# Holding a Mixed Helix: An Antibody Fv Against a DUF370 Domain Protein

The target was a DUF370 domain-containing protein from Thermaerobacter, and the binder was an antibody Fv, one heavy and one light variable domain. The site posed an awkward chemical problem. Much of it was helix, and that helix alternated between greasy residues (L25, V35, A36, L37, L40) and charged or polar ones (R26, R32, D33, Q39, E41). Beside it lay a glycine-containing loop, G49 to P52, and strand residues including D46 and L64. A good binder had to cover the grease without stranding the charges.

What is reported here is a computed shift in binding, not a laboratory result, and the structures are computed too. Residues are numbered straight along each chain as shown.

Target: MFLHIGSDAILPCREIVAILDAELLRHSQAVRDLVALQQLEKRVTDLSGGQPRSIVVADRGIFLSPISVLTLRRRGNVLLTEGTAPAR

Starting design, heavy then light chain: VH: QVQLQESGPGLVAPSQSLSITCTVSGFSLTSYTVNWVRQPPGKGLEWLGMITTVGRTGYNSALKSRLSISKDNSKSQVFLKMNSLHTDDTARYYCARDEIMSLLYWGQGTTVTVSS VL: DIVLTQSPASLSASVGETVTITCRASGNVSFFLAWYQQKQGKSPQLLVYYAKYLADGVPSRFSGSGSGTQYSLKINSLQPDDFGSYYCQHTSPPSTFGGGTKLEIK

Computed backbone of the complex, before any changes:
């Protein structure tokens, strides 16, 4: 089970911990600290060209996605309703 | 009200160590990352490092071998230590609260002169 | 580490003019870029965060723009209070500052 998260990037659904709104970079210190800690480890990938709509938190790091949270969650929910359970 | 205040030694000899304390008020060190920045006389700003809410640190790569940042949350203090001082380390040293991945609240800074 | 090159290093302008200061990065900084103003003898003050958002209390005649490796700070209709030094910052740790731009009254 894989989810497209922007550009040519694909993640296994079981590696996805959370899908967050990019506006949390402005409104949540906890999200900013999470991103900063991953930046120290060089584990932040910008897929959005500087215009993120969502923040995909995964086991391997953080992905800044141009795709909205709602769209990514709908893609995940379609996979669930097609008889495939997510691994997490 | 958010305040940061740096306290340092003023004058230090070359090859010695620098210790500066940033005392904060109006917020908790468990809630905000603090950064250190310096500015040599008549020159630009240079980022030194940071300490996160959970105590992880990041450093300027050129200075990393000489820098150590730590904090005491209960005392509301952040500490900067720099070893093996050179005259080039003469600068005004600032601490600043990281907000929105940018430095909104700054201390007034403390001047450190490294001279024989 | 990312190197930020600011242009120009210094600039003379008159009150009422519009000026643009640029910041070029040695690699993609996404939107993790801030702008600061510093008046002589004072601590820096945040103007712009995430490349384009104004900090609270910053007049709307300031604007930030850019993406990738190329960023700009624009100041419309310069006021006497706008003269000083300006710095860009790549805010992703390990962080870096640009070399600065001194804006002087003509």
């Amino acid at each position: 089970m894989f989810l497209h998260i922007g550009s040519d990037a694909i993640l296994p659904c079981r590696e996805i911990v959370a899908i967050l709104d990019a506006e949390l970079l402005r409104h949540s210190q906890a999200v900013r600290d999470l991103v900063a800690l991953q930046q120290l480890e060089k584990r932040v990938t910008d897929l959005s060209g500087g215009q993120p709509r969502s923040i995909v938190v995964a086991d391997r790091g953080i992905f800044l996605s141009p795709i909205s949270v709602l769209t990514l969650r709908r893609r995940g929910n379609v996979l669930l309703t097609e008889g495939t359970a997510p691994a997490r | 009200q958010v305040q940061l205040q740096e306290s340092g030694p003023g004058l230090v000899a070359p090859s010695q160590s620098l210790s500066i304390t940033c005392t904060v008020s109006g917020f908790s060190l468990t809630s905000y990352t603090v950064n250190w920045v310096r500015q040599p006389p008549g020159k630009g700003l240079e980022w030194l490092g940071m300490i996160t809410t959970v105590g992880r640190t990041g450093y300027n790569s050129a200075l990393k071998s000489r820098l150590s940042i730590s904090k005491d949350n209960s005392k509301s203090q952040v500490f900067l230590k720099m070893n093996s001082l050179h005259t080039d380390d003469t600068a005004r040293y600032y601490c600043a609260r990281d907000e929105i991945m940018s430095l909104l609240y700054w201390g007034q800074g403390t001047t450190v002169t490294v001279s024989s | 580490d990312i190197v930020l090159t600011q242009s120009p290093a210094s600039l003379s302008a008159s009150v009422g003019e519009t000026v643009t200061i640029t910041c070029r990065a040695s690699g993609n900084v996404s939107f993790f870029l801030a702008w600061y103003q510093q008046k002589q003898g004072k601590s820096p003050q945040l103007l712009v965060y995430y490349a384009k958002y104004l900090a609270d209390g910053v007049p709307s005649r300031f604007s930030g723009s850019g993406s990738g490796t190329q960023y700009s700070l624009k100041i419309n209709s310069l006021q006497p209070d706008d003269f000083g030094s300006y710095y860009c910052q790549h805010t992703s740790p390990p962080s870096t500052f640009g070399g600065g731009t001194k804006l002087e009254i003509k």

## The starting contacts

In the starting model, the heavy chain lay over the helix. Y32 touched Q29, T33 hydrogen-bonded to D33, T52 met L37, M101 sat against R32 and A36, and R56 paired its positive charge with E41. The light chain covered the rest. S30 hydrogen-bonded to D46, F31 lay against L25, G50 and P52, F32 met L64, and Y50 hydrogen-bonded to the backbone of L25. S92 and P93 reached Q39, with P93 also touching L40.

## Light F32, then the heavy chain over the helix

The first variant carried light F32L. With this mutation, the binder was predicted to bind the target much less tightly, so the starting design stood. F32, in CDR-L1, had rested against target L64. The leucine could not be placed reliably in the model, so its new contacts are unknown. A plausible reason is that leucine, smaller and without an aromatic ring, filled this greasy spot poorly.

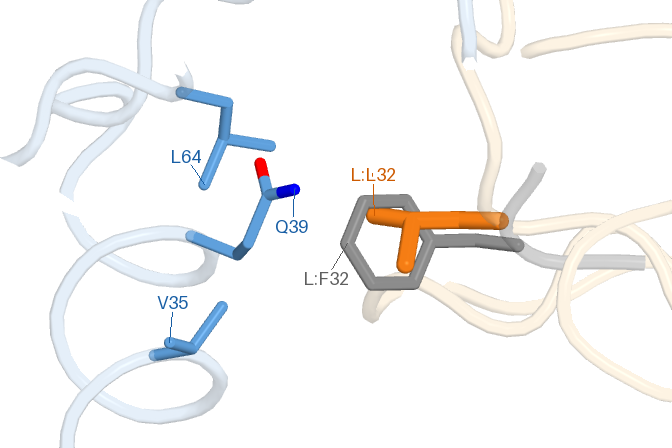
Light F32L, with target V35, Q39 and L64 drawn; the old side chain is gray, the new one orange and the target blue. Each close-up shows one of several predicted models, with close polar atoms joined by dashes; some don't hold up in repeat predictions, and the text doesn't count them.

Next came three heavy-chain mutations together, T52L/R56K/M101H. The annotation for this variant would read: predicted affinity-enhancing. It became the best design so far, and all three mutations were carried forward. T52 had touched only L37, while L52 reached A36, L37 and L40. K56 kept the salt bridge to E41 and added contact with L40. H101 exchanged A36 for V35, stayed on R32 and gained a hydrogen bond to Q39. On the debit side, the T33 bond to D33 and the M50 contact with L40 disappeared. More greasy cover over the helix probably helped, but the three arrived together and none can be credited alone.

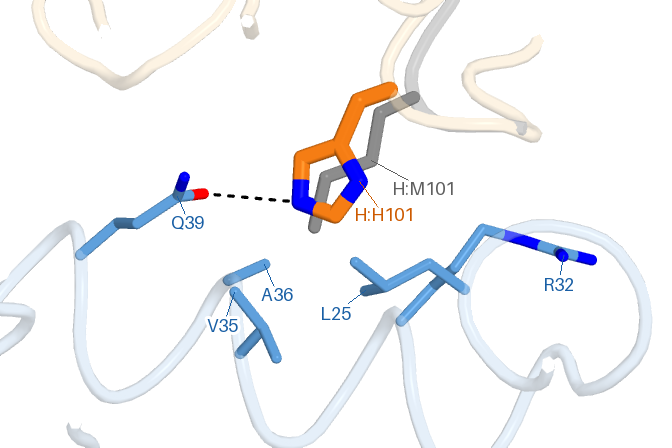
Heavy M101H, with target L25, R32, V35, A36 and Q39 drawn.

The next variant changed heavy T53 to aspartate, T53D, also in CDR-H2. Set against the best design so far, it was predicted to be a weaker binder of the target, and it was set aside. T53 had only grazed target D33. D53 sat closer against that residue, but brought a negative charge up to another negative charge. Repulsion between the two is the likely cause.

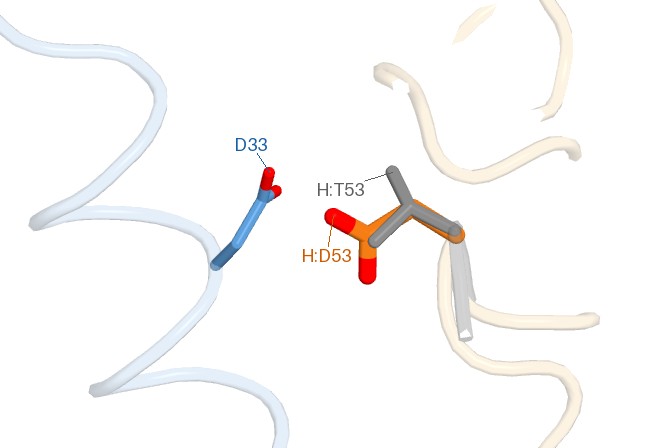
Heavy T53D, with target D33 drawn.

## CDR-L1 beside the glycine loop

Light F31H replaced a greasy aromatic ring with a more polar one. In simulations of the complex, this variant bound far less favorably than the best design so far, which was kept. F31 had lain against L25, G50 and P52. H31 stayed near G50, touched Q51, and its side chain hydrogen-bonded to the backbone of G50. Even with that new bond, the prediction fell sharply. The likely lesson is that histidine's polarity suited this largely greasy patch badly, and one hydrogen bond did not make up for it.

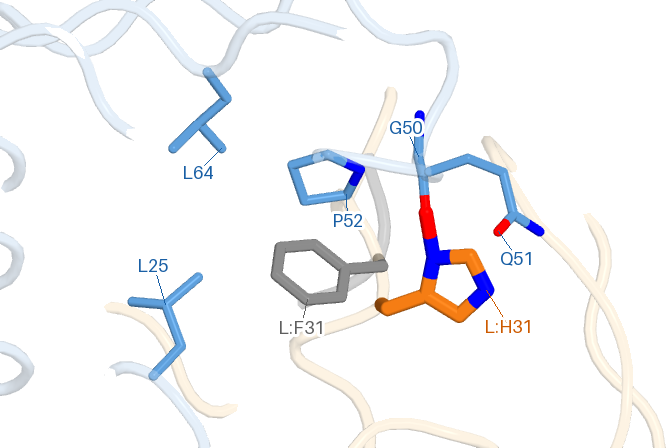
Light F31H, with target L25, G50, Q51, P52 and L64 drawn.

One position earlier in the same loop, light S30Y put a large aromatic residue where a small serine had been. Carrying it, the complex was predicted to be much less stable than the best design so far, so S30 remained. The serine had both touched D46 and hydrogen-bonded to it. Y30 still touched D46, but the hydrogen bond was gone. Tyrosine's bulk was probably too much for a place that a small polar residue had filled neatly.

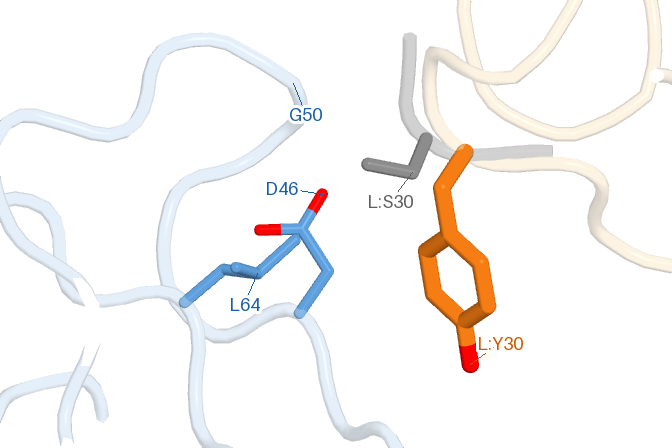
Light S30Y, with target D46, G50 and L64 drawn.

## Heavy L52 and the light-chain rim

Heavy L52M exchanged one greasy side chain for another. With this mutation, the binder was predicted to bind the target about as tightly as before, and L52 was retained. M52 met the same three residues, A36, L37 and L40. Elsewhere, the modelled salt bridge from K56 to E41 was lost while T33 regained its bond to D33. The like-for-like character of leucine and methionine probably explains the level result.

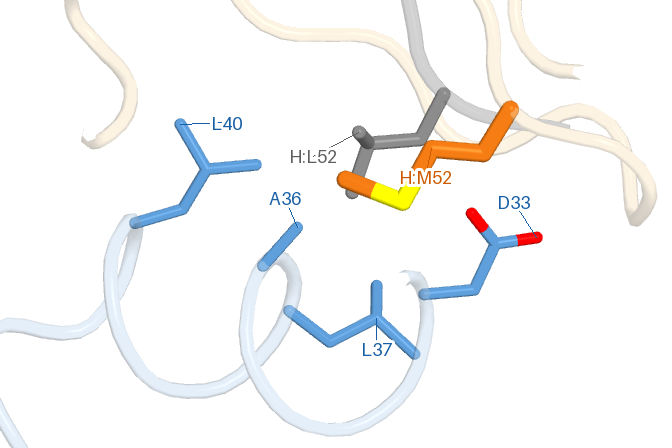
Heavy L52M, with target D33, A36, L37 and L40 drawn.

Light Y53I, in CDR-L2, removed an aromatic ring and its hydroxyl. The annotation for it would be: predicted affinity-neutral, so Y53 stayed. Y53 had rested against target R26, and I53 did the same. Contact with R26 here apparently did not depend on an aromatic residue.

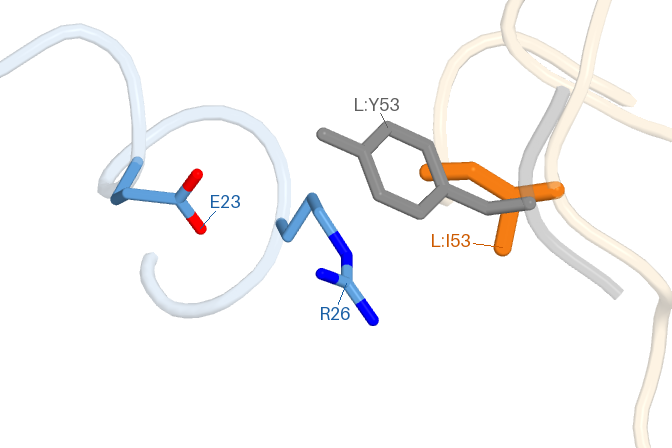
Light Y53I, with target E23 and R26 drawn.

Light F31M returned to the position beside the glycine loop, this time with a flexible greasy chain. Set against the best design so far, the variant was predicted to be an equivalent binder of the target, and F31 was kept. M31 touched L25, G50 and P52, exactly as the phenylalanine had. Beside the poor showing of histidine, this suggests that greasy character mattered more here than a ring.

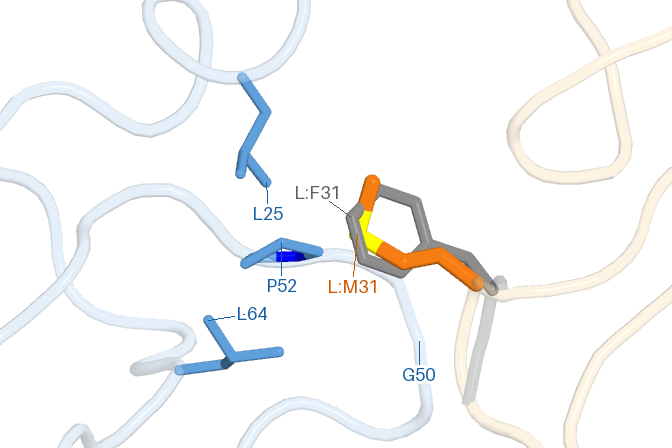
Light F31M, with target L25, G50, P52 and L64 drawn.

The following variant joined three mutations across both chains: heavy L52M with light F31A and S92T. In simulations of the complex, it bound far less favorably than the best design so far, and none of the three was adopted. M52 again covered A36, L37 and L40. A31 was left with G50 alone, and T92 still touched Q39 but no longer hydrogen-bonded to it. Since L52M had been neutral by itself, suspicion falls on the light-chain pair or on the combination. Alanine's small size may have left the greasy patch uncovered, but nothing here separates F31A from S92T.

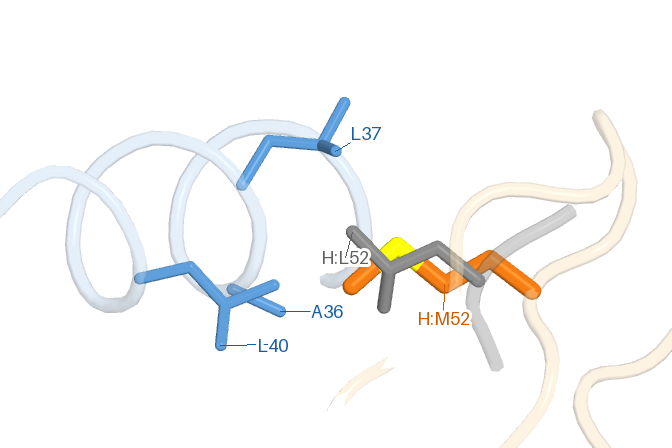
Heavy L52M from this triple variant, with target A36, L37 and L40 drawn.

## Light F32 again, and the edges of CDR-H2

Light F32W put the largest aromatic side chain at the position where leucine had been tried. Carrying it, the complex was predicted to be more stable than the best design so far, and W32 was carried forward. F32 had by then been touching V35, Q39 and L64. W32 kept V35 and L64, and exchanged polar Q39 for greasy L25. Neighboring F31 also gained contact with L64. A broad aromatic surface against these greasy residues is a reasonable explanation, and it fits the earlier trouble with leucine.

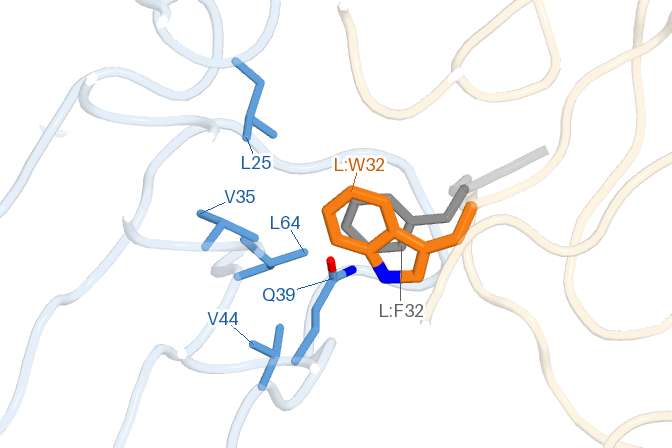
Light F32W, with target L25, V35, Q39, V44 and L64 drawn.

Heavy L52N then tested a polar amide over the helix. With this mutation, the binder was predicted to bind the target much less tightly, and L52 stayed. The leucine had covered A36, L37 and L40, whereas the asparagine had no dependable placement in the model. Its polarity probably suited those three greasy neighbors poorly, though the model offers no contacts to confirm it.

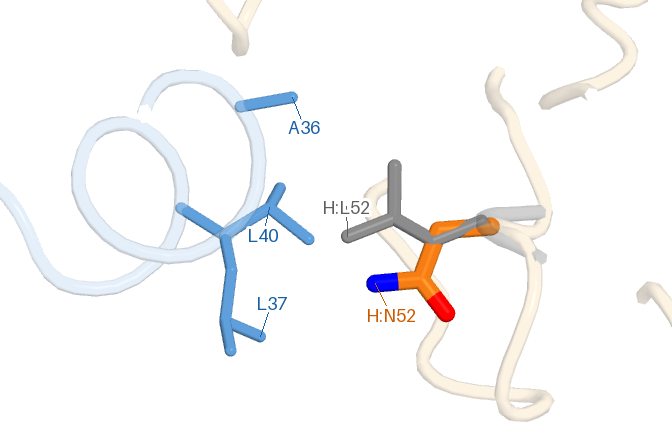
Heavy L52N laid onto the earlier design's pose, with target A36, L37 and L40 drawn.

Heavy T53K brought a positive charge to the position where aspartate had been tried. The annotation for it would be: predicted affinity-neutral, and T53 was kept. K53 formed a salt bridge with D33, where threonine had made only slight contact. Light K52, meanwhile, lost its hydrogen bond to Q51. The charge now matched, yet the new salt bridge brought no predicted gain. Perhaps the cost of pulling two charges out of water cancelled its benefit.

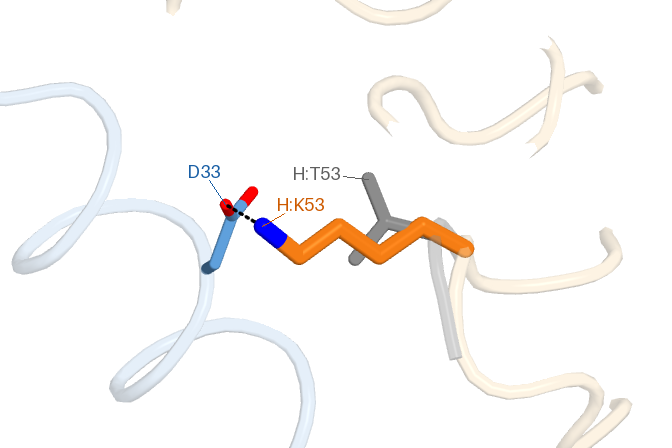
Heavy T53K, with target D33 drawn.

Another triple followed: heavy L52E with light F31Y and P93V. Set against the best design so far, this variant was predicted to be a much weaker binder of the target, and it was dropped whole. L52 had covered A36, L37 and L40; F31 had touched L25, G50, P52 and L64; P93 had touched Q39 and L40. None of the three replacements could be placed with confidence. A charged glutamate over greasy residues is an obvious suspect, but the shares of blame cannot be divided.

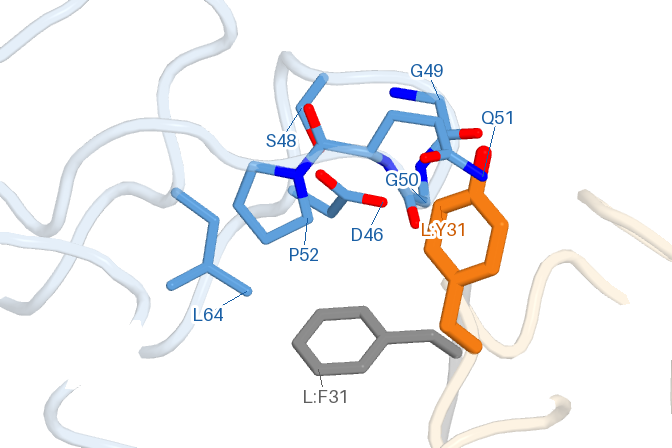
Light F31Y laid onto the earlier design's pose, with target D46, S48, G49, G50, Q51, P52 and L64 drawn.

## CDR-H1, light F31 and heavy G58

Heavy S31D added a negative charge in CDR-H1. In simulations of the complex, the variant bound about as favorably as the best design so far, and S31 remained. Both serine and aspartate sat at the margin, only just within reach of Q29 and D33. At such a distance, the extra charge probably had little to act on.

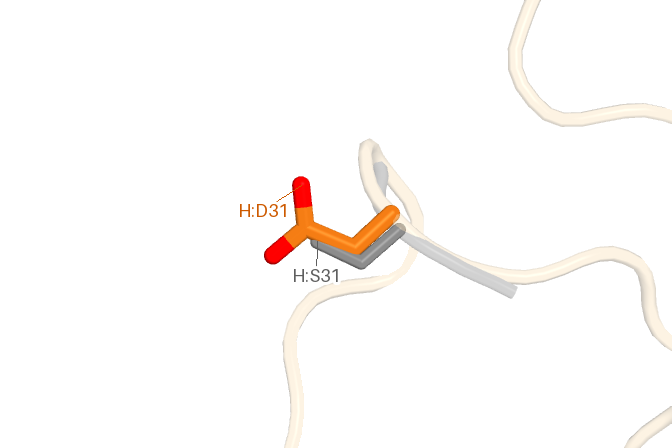
Heavy S31D, with no target residue close enough to be drawn.

Light F31I placed a branched greasy side chain beside the glycine loop, now next to W32. Carrying it, the complex was predicted to be more stable than the best design so far, and I31 was carried forward. The contacts do not explain this. I31 kept G50 and L64 but lost L25 and P52, and S92 lost its hydrogen bond to Q39. All that can be said is that isoleucine preserved the greasy character of the position.

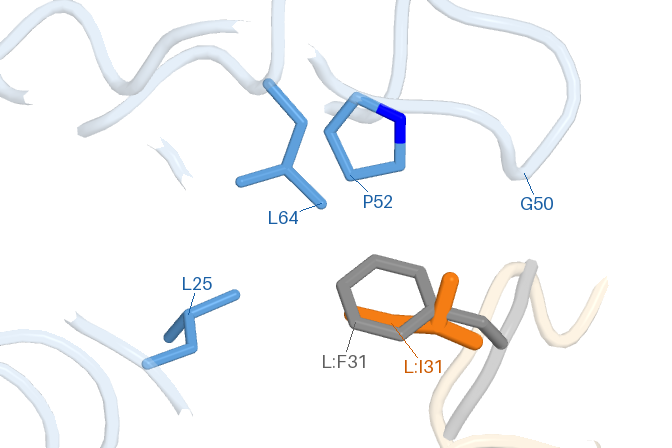
Light F31I, with target L25, G50, P52 and L64 drawn.

Heavy Y32S cut a large aromatic residue down to a small polar one. With this mutation, the binder was predicted to bind the target about as tightly as before, and Y32 was kept. The tyrosine had rested against Q29, and the serine made no lasting contact with the target. That single contact with a polar residue was apparently worth little.

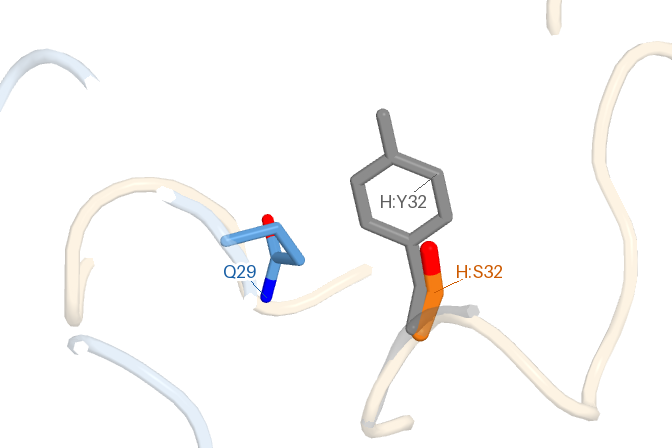
Heavy Y32S, with target Q29 drawn.

Heavy G58I gave a bare glycine in CDR-H2 a bulky greasy side chain. The annotation for it would be: predicted strongly affinity-reducing, and G58 stayed. I58 did gain contact with L40. In exchange, L52 lost A36 and K56 lost its salt bridge to E41. The added bulk probably disturbed neighbors that were already well placed.

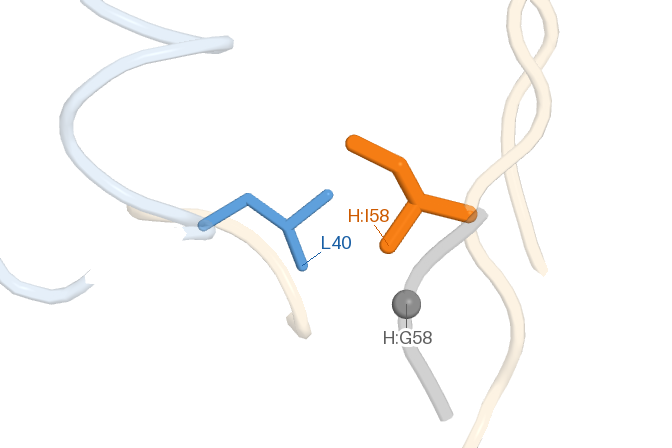
Heavy G58I, with target L40 drawn.

The overall best design therefore carried heavy T52L/R56K/M101H and light F32W/F31I. It was predicted to bind far better than the starting design.

Final design, heavy then light chain: VH: QVQLQESGPGLVAPSQSLSITCTVSGFSLTSYTVNWVRQPPGKGLEWLGMILTVGKTGYNSALKSRLSISKDNSKSQVFLKMNSLHTDDTARYYCARDEIHSLLYWGQGTTVTVSS VL: DIVLTQSPASLSASVGETVTITCRASGNVSIWLAWYQQKQGKSPQLLVYYAKYLADGVPSRFSGSGSGTQYSLKINSLQPDDFGSYYCQHTSPPSTFGGGTKLEIK

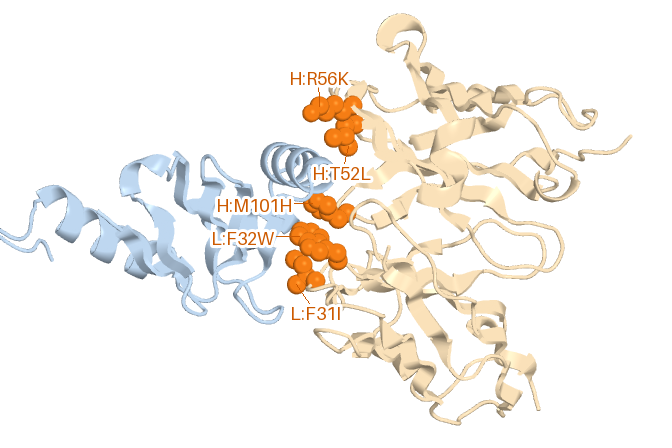
The whole final complex, with the target pale blue, the binder pale orange and the side chains that differ from the start shown as orange spheres.

## What this target wants from a binder

The predictions favor a greasy side chain at heavy 52, over A36, L37 and L40. Leucine and methionine were equivalent there, asparagine did badly, and glutamate appeared only in a failed triple. Nearby, K56 can pair with E41, although that salt bridge came and went between models without always changing the outcome. The individual worth of K56 and H101 remains unresolved.

On the light chain, position 32 favors a large aromatic residue against L25, V35 and L64: tryptophan over phenylalanine, and phenylalanine over leucine. Position 31 favors a greasy side chain of fair size. Isoleucine did best, though beside W32, and methionine matched phenylalanine. Histidine did badly, while alanine and tyrosine were seen only in losing combinations. At position 30, the small serine beside D46 is worth keeping in preference to tyrosine.

The predictions advise against a negative charge at heavy 53, close to D33, but they promise no reward for a positive one. They also advise against filling the space at heavy G58 with isoleucine. Heavy 31, heavy 32 and light 53 tolerated the single changes tried, so they look like places to adjust other properties. The broader lesson is that a new contact is not automatically a gain: H31, K53 and I58 each made one, and none improved the prediction.